User: A phenylalanine on one of the target's helices sits among valines and leucines, with charged residues around them. The target is a ribosomal subunit interface protein from unclassified Candidatus Micrarchaeota, possibly just one domain of it.

Target sequence: MEIGYMVLRRIKRKARALRGKVFSKLGYVPANVTVSGLKAGEQVFQESVLEECRSSLRKIRKRVRASELKVHVKSSQRGKGRRFEIKGTVILVHGMLHASASDRDLYLALTRVLYELEHAAMHSRK

Starting minibinder, 64 residues: SEREELQRGLVKIAAHALFRSQRKPAFDIYRGIGEAVLAASDNPEIKEKARQLLEAVRDTEANQ

The predicted pose of the binder on its target:
């Protein structure tokens, strides 16, 4: 598993680099994802959040010309519980898509934002 | 080393599963992985990732 996981990570890194070269030669701009705002104790989730965002951006790009997805995570303490507030922005050739959601469950808040952005992309194209 | 890469992979898989977690019984598995890596590893970076996983398990469970 560890060796297979390392090989997978190397393949993903090589594929991203190769995709960038091919798109440059063909005049395409590679998609970009930025995730910010995770606190030190939440950094263990950084790669997982990035993977969800990349998957979502791929779906969005099937419908609209999107260059970038920015996701900001803000967590705050409410009593003994924590809430996650997530803001997502997709950069388009001609404008932007915005969505936000809040939940005690980071995954649910994130997937709600991503679903809303995907849905907005459908309506902006059609 | 191969052992260190296995330890990194286990922590990463557990963290990803915790991120997607829907149920309390799974916390014991993720905690077990973090504790095992923390006890077994001599690599300070890997031990820190295991500690972060254990902290995240505790915080996520408390936030249920």
């Amino acid at each position: 598993m560890e060796i297979g996981y390392m090989v997978l990570r190397r393949i993903k890194r090589k594929a991203r680099a190769l995709r960038g070269k091919v798109f440059s030669k063909l005049g395409y701009v590679p998609a970009n994802v930025t995730v910010s705002g995770l606190k030190a104790g939440e950094q263990v989730f950084q790669e997982s959040v990035l993977e969800e965002c990349r998957s979502s951006l791929r779906k969005i790009r099937k419908r609209v010309r999107a260059s970038e997805l920015k996701v900001h995570v803000k967590s705050s303490q409410r009593g003994k519980g924590r809430r996650f507030e997530i803001k997502g922005t997709v950069i388009l050739v001609h404008g932007m898509l915005h969505a936000s959601a809040s939940d005690r469950d980071l995954y649910l808040a994130l997937t709600r934002v991503l679903y809303e952005l995907e849905h907005a992309a459908m309506h902006s194209r059609k | 080393s191969e052992r260190e890469e296995l330890q990194r992979g286990l922590v990463k898989i557990a963290a990803h599963a915790l991120f997607r977690s829907q149920r309390k019984p799974a916390f014991d598995i993720y905690r077990g992985i973090g504790e095992a890596v923390l006890a077994a590893s001599d690599n300070p970076e890997i031990k820190e990732k295991a500690r972060q996983l254990l902290e995240a398990v505790r915080d996520t469970e408390a936030n249920q």

How do they meet?

Expert: All structures and outcomes here are computed predictions, untested by experiment. That phenylalanine, the target's F45, meets L18 and F19 from binder helix 1 and A56 from helix 3. F19 also reaches the target's S48, V49, E52, L106 and Y107. The binder's K12, R20 and D59 form salt bridges with the target's E47, E52 and R82, respectively. Its H16 hydrogen-bonds to the target's S48, and its N63 to the backbone of R82 and R104.

User: Take that design as the parent sequence. Gain, loss or no change from E5K/K12I?

Expert: A predicted loss. Both mutations are in helix 1, where position 5 has no lasting target contact either way. Isoleucine cannot keep K12's salt bridge to the target's E47, and the binder shifts. The lost charge pair is a plausible cause, though neither mutation is tested alone.

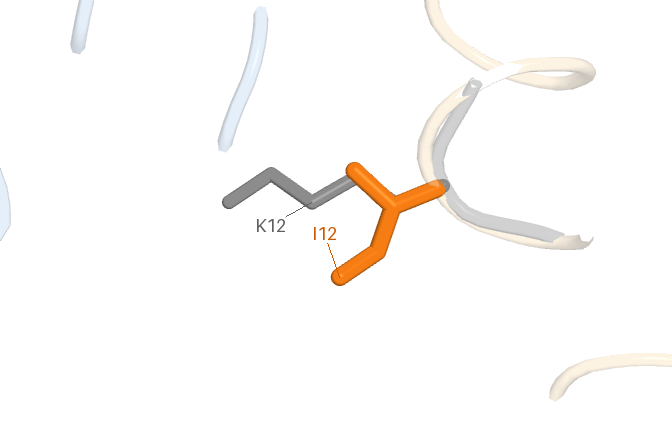
K12I, with the old side chain in gray and the new in orange; target residues, blue in these close-ups, are too distant to appear. In every panel, a dashed line is a polar contact in that particular model; a bond that most other predictions lack is treated as absent in the text.

User: Does H16D weaken the interaction?

Expert: No, the predicted interaction is essentially unaffected. Aspartate keeps the hydrogen bond to the target's S48 but sits near the like-charged E51. The binder's K12 switches its salt bridge from E47 to E51, perhaps offsetting the repulsion. The parent sequence stays.

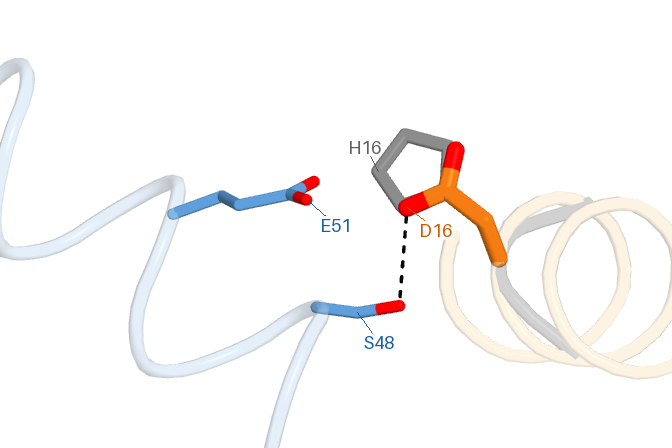
H16D with the target's S48 and E51.

User: How does A15F look for binding?

Expert: Poor; modelled binding deteriorates. This helix 1 alanine just grazes the target's V44 and F45. Phenylalanine rests against V44, but the binder moves, losing D59's salt bridge and F19's contact with the target's E52. The ring seems too bulky here.

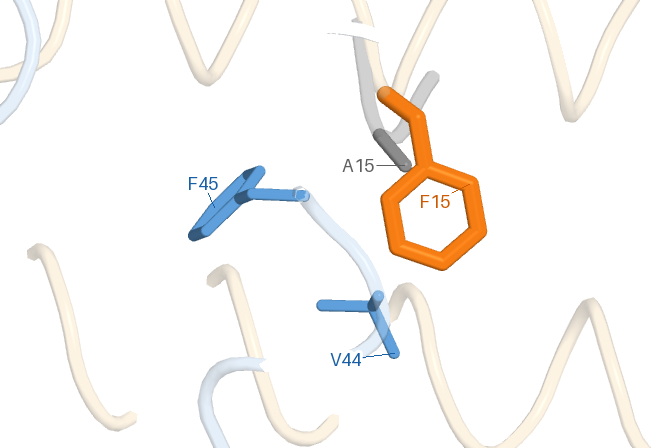
A15F with the target's V44 and F45.

User: Gain, loss or no change from R23T?

Expert: A predicted gain, so R23T joins the parent sequence. Neither side chain at this loop position engages the target consistently, and the contacts don't explain the improvement.

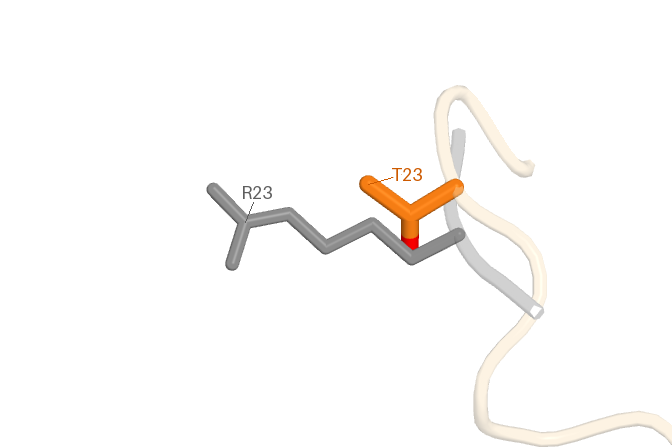
R23T, with no target residue near enough to show.

User: Does R20F/N63Q weaken the interaction?

Expert: Yes, the predicted interaction is much weaker. Phenylalanine at 20 lies against the target's E52 and Y107 but cannot form the salt bridge. Glutamine at 63, one carbon longer than asparagine, keeps a hydrogen bond to the target's R82 backbone but loses those to R104. The binder shifts, and either mutation could be responsible.

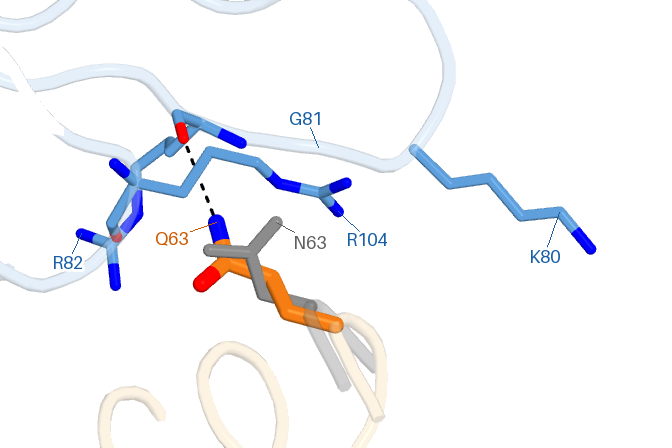
N63Q with the target's K80, G81, R82 and R104.

User: How does Y30A/Q52M look for binding?

Expert: Very promising: computed binding improves greatly, and both mutations are kept. Position 30, in helix 2, has no regular target contact before or after. In helix 3, Q52 only brushes the target's V44, while methionine brushes A40, Q43 and V44. The binder repositions, with R20 hydrogen-bonding to the target's Y107 and Q22 meeting its D105. A flexible, nonpolar side chain may suit the V44 surface, but the credit belongs to the pair.

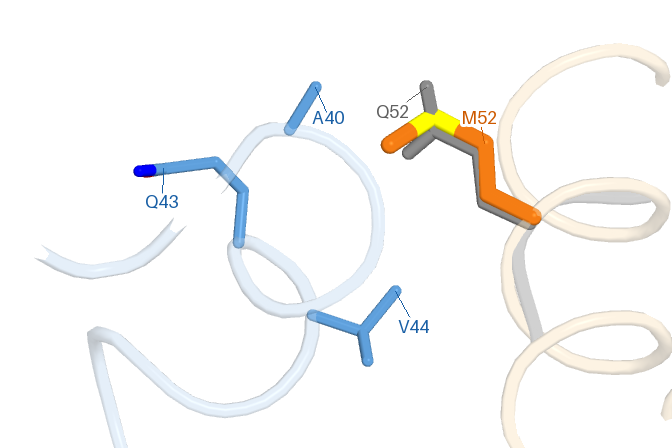
Q52M with the target's A40, Q43 and V44.

User: Gain, loss or no change from G32N/Q64K?

Expert: No real change is predicted, so neither is kept. Position 32 in helix 2 stays clear of the target, and the terminal lysine gives up only a glancing contact with the target's R104. The binder's L53 settles against V44 without evident benefit.

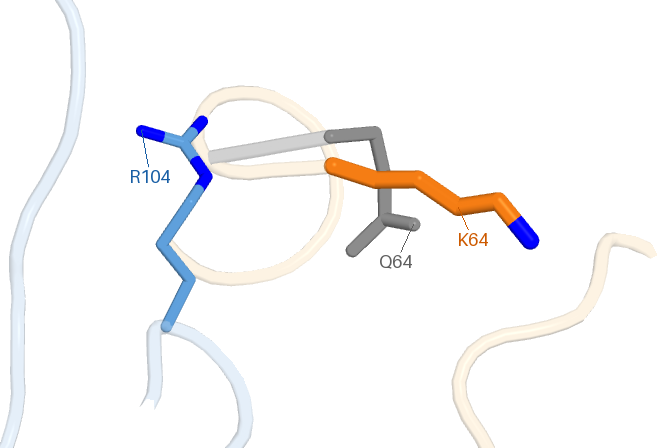
Q64K with the target's R104.

User: Does L53F/D59N weaken the interaction?

Expert: Yes, the modelled interaction weakens sharply. In helix 3, phenylalanine presses on the target's V44, which leucine only skims, and neutral asparagine gives up the salt bridge to its R82. The binder shifts, and its A15, F19 and Q22 lose contact with the target's V44, E52 and D105, respectively. Crowding, the lost charge or both could be the cause.

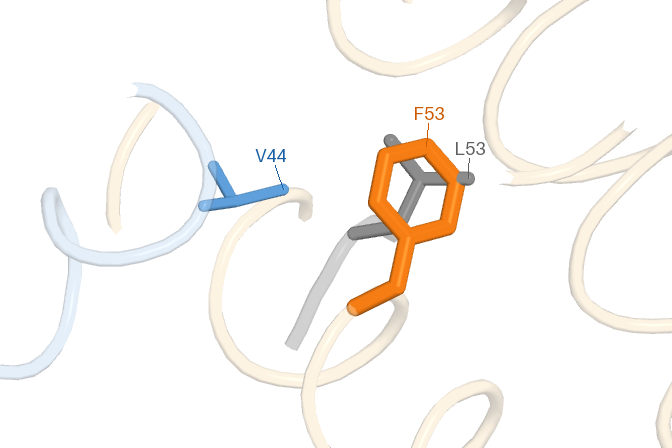
L53F with the target's V44.

User: How does H16D/T60S look for binding?

Expert: Promising: predicted binding improves, and both mutations enter the parent sequence. D16 again hydrogen-bonds to the target's S48, close to E51. In helix 3, position 60 trades a faint contact with the target's F45 for one with R82. H16D alone was neutral, which hints at a role for the smaller serine, but that was in an earlier parent sequence.

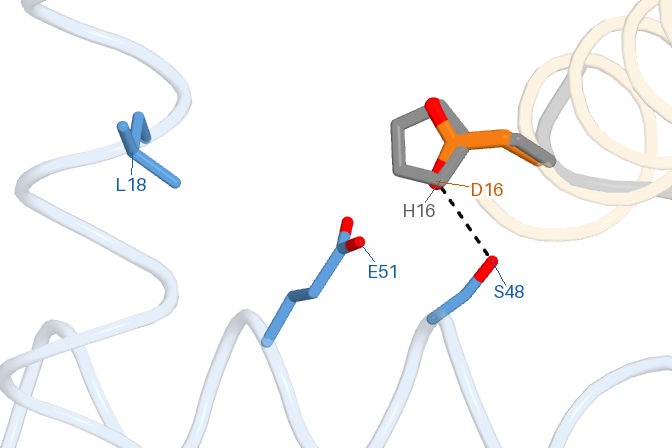
H16D with the target's L18, S48 and E51.

User: Gain, loss or no change from A62D?

Expert: No appreciable change in the prediction. Like alanine, aspartate at this helix 3 position only grazes the target's K80. The opposite charges form no salt bridge, and A62 stays.

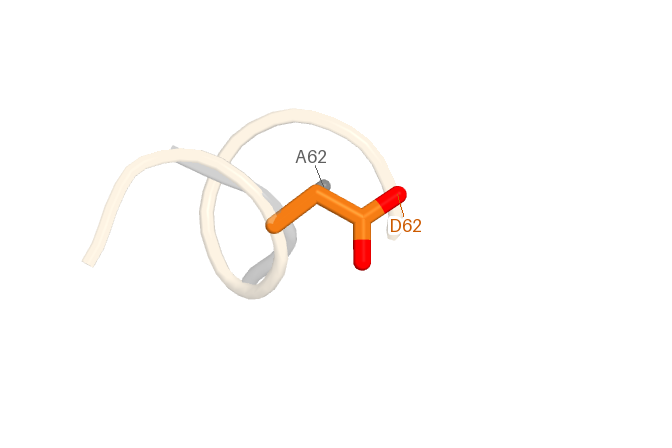
A62D, with no target residue close enough to draw.

User: Does R20V weaken the interaction?

Expert: Yes, it is predicted to weaken it. Valine touches the target's Y107 and R13 but has no charge to pair with E52, and the binder's F19 loses its contact with L110. As with R20F, nonpolar contact seems a poor substitute for the salt bridge.

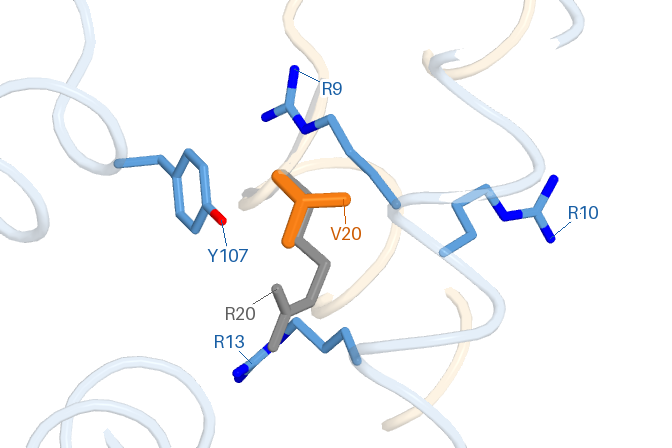
R20V with the target's R9, R10, R13 and Y107.

User: How does F19D look for binding?

Expert: Very poor; predicted binding deteriorates badly, and the binder has no reliable placement. F19 fills the pocket formed by the target's F45, S48, V49, E52, L106, Y107 and L110. Aspartate would probably leave it underfilled and bury a charge among largely nonpolar side chains.

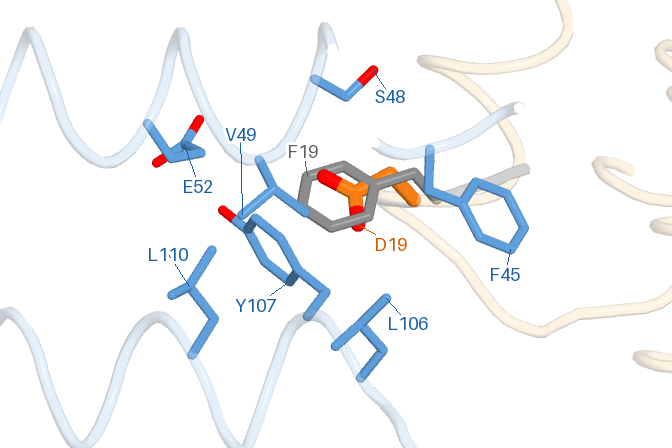
F19D laid onto the earlier pose, with the target's F45, S48, V49, E52, L106, Y107 and L110.

User: Gain, loss or no change from D16I/N63R?

Expert: A large predicted loss. Isoleucine cannot hydrogen-bond to the target's S48, as both histidine and aspartate do. Arginine at 63 keeps hydrogen bonds to the target's R104 but loses the one to R82's backbone, and brings positive charge to an already basic patch. F19 also slips off the target's L110. The mutations' effects can't be separated.

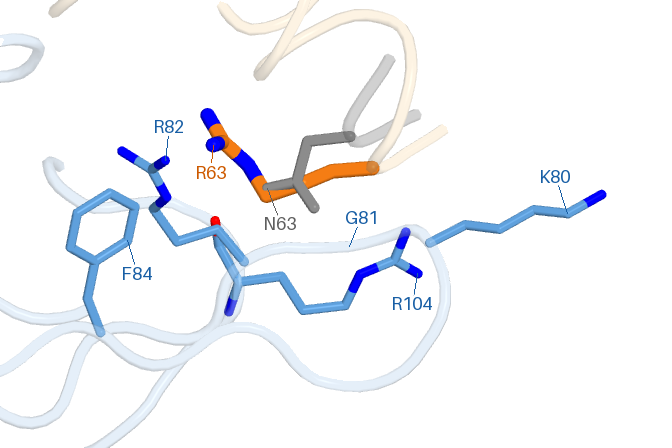
N63R with the target's K80, G81, R82, F84 and R104.

User: Does L53E weaken the interaction?

Expert: Yes, severely in the prediction, which no longer places the binder with any certainty. L53 has only slight contact with the target's V44, so that contact alone hardly explains it. A charge may be unwelcome beside V44, or leucine may help hold the binder's helices together.

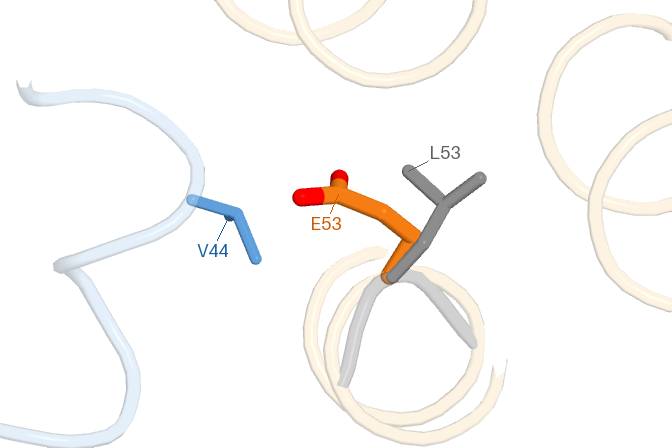
L53E laid onto the earlier pose, with the target's V44.

User: How does M52V look for binding?

Expert: Very poor; computed binding falls steeply, with no dependable arrangement of the complex. In the parent sequence, M52 now lies firmly against the target's V44. Valine is also nonpolar, but it is shorter, branched near the backbone and less suited to a helix, so reach and shape probably matter.

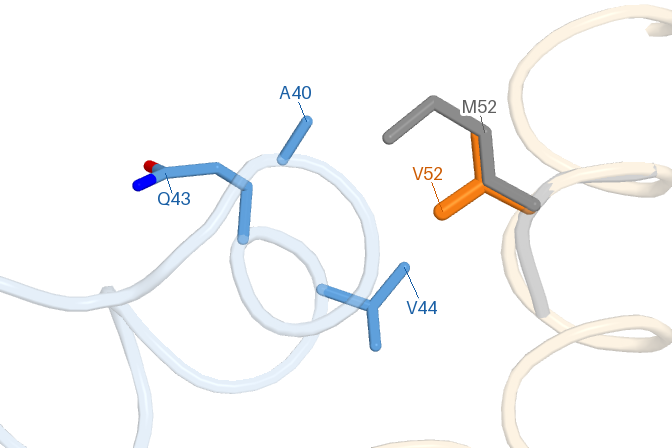
M52V laid onto the earlier pose, with the target's A40, Q43 and V44.

User: Gain, loss or no change from F19Y/D59W?

Expert: A predicted loss. Tyrosine keeps the pocket contacts except the target's L110. D59 by now only brushes the target's R82, whereas tryptophan covers F45, R82 and F84, and the binder's E55 gains a salt bridge to R82. However, R20 leaves the target's Y107. The new hydroxyl may fit the pocket badly or tryptophan may disturb the fit; the added contacts bring no net benefit.

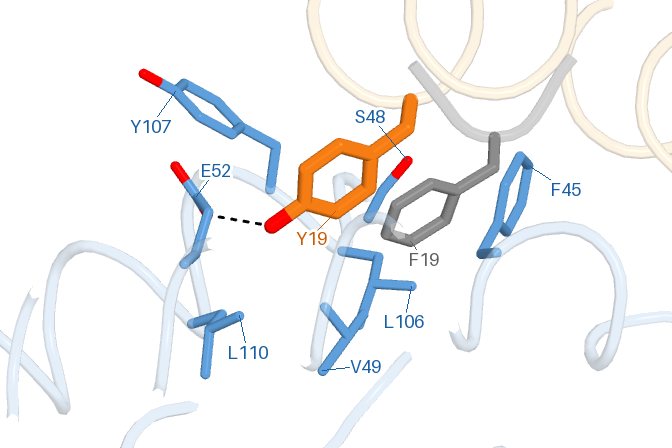
F19Y with the target's F45, S48, V49, E52, L106, Y107 and L110.

User: Does E35Q/E48K weaken the interaction?

Expert: No, the modelled interaction is about the same. These positions, in binder helices 2 and 3, make no persistent target contact before or after. F19 loses touch with the target's L110 here too, so that contact alone seems not to be decisive. The parent sequence stays.

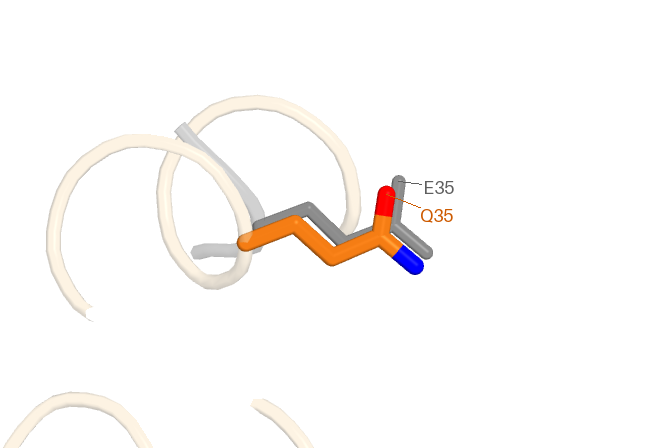
E35Q, with no target residue within drawing range.

User: Which design comes out best?

Expert: The one carrying H16D/R23T/Y30A/Q52M/T60S. It is predicted to bind far better than the start, with a confidently modelled interface.

Final sequence: SEREELQRGLVKIAADALFRSQTKPAFDIARGIGEAVLAASDNPEIKEKARMLLEAVRDSEANQ

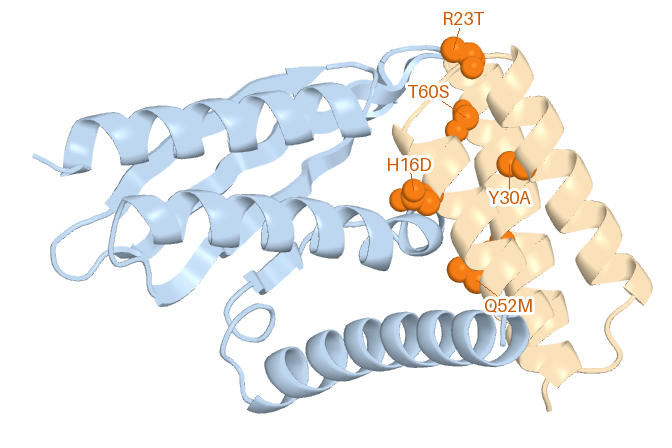
The final complex, with the target in pale blue, the binder in pale orange and side chains that differ from the start as orange spheres.

User: What does this target want from a binder?

Expert: The predictions favor a nonpolar center: phenylalanine at binder position 19 in the pocket between the target's F45 and Y107, L18 and A56 against F45, and a small A15 and a long, flexible M52 against V44, with leucine kept at 53.

Around that, they favor polar partners: R20 for the target's E52, K12 for its E47, a hydrogen-bonding residue at 16 for its S48, and N63 for the backbone of its R82 and R104. The support for K12 and N63, and for the hydrogen bond at 16, comes from paired mutations and is less certain. T23, A30 and S60 accompany predicted gains that direct contacts don't explain.

They disfavor acidic residues at 19 or 53, an aromatic ring at 15, valine at 52 and nonpolar replacements for R20. Large side chains that add contacts can still lower predicted binding, so the fit of the whole interface seems to matter more than extra bulk.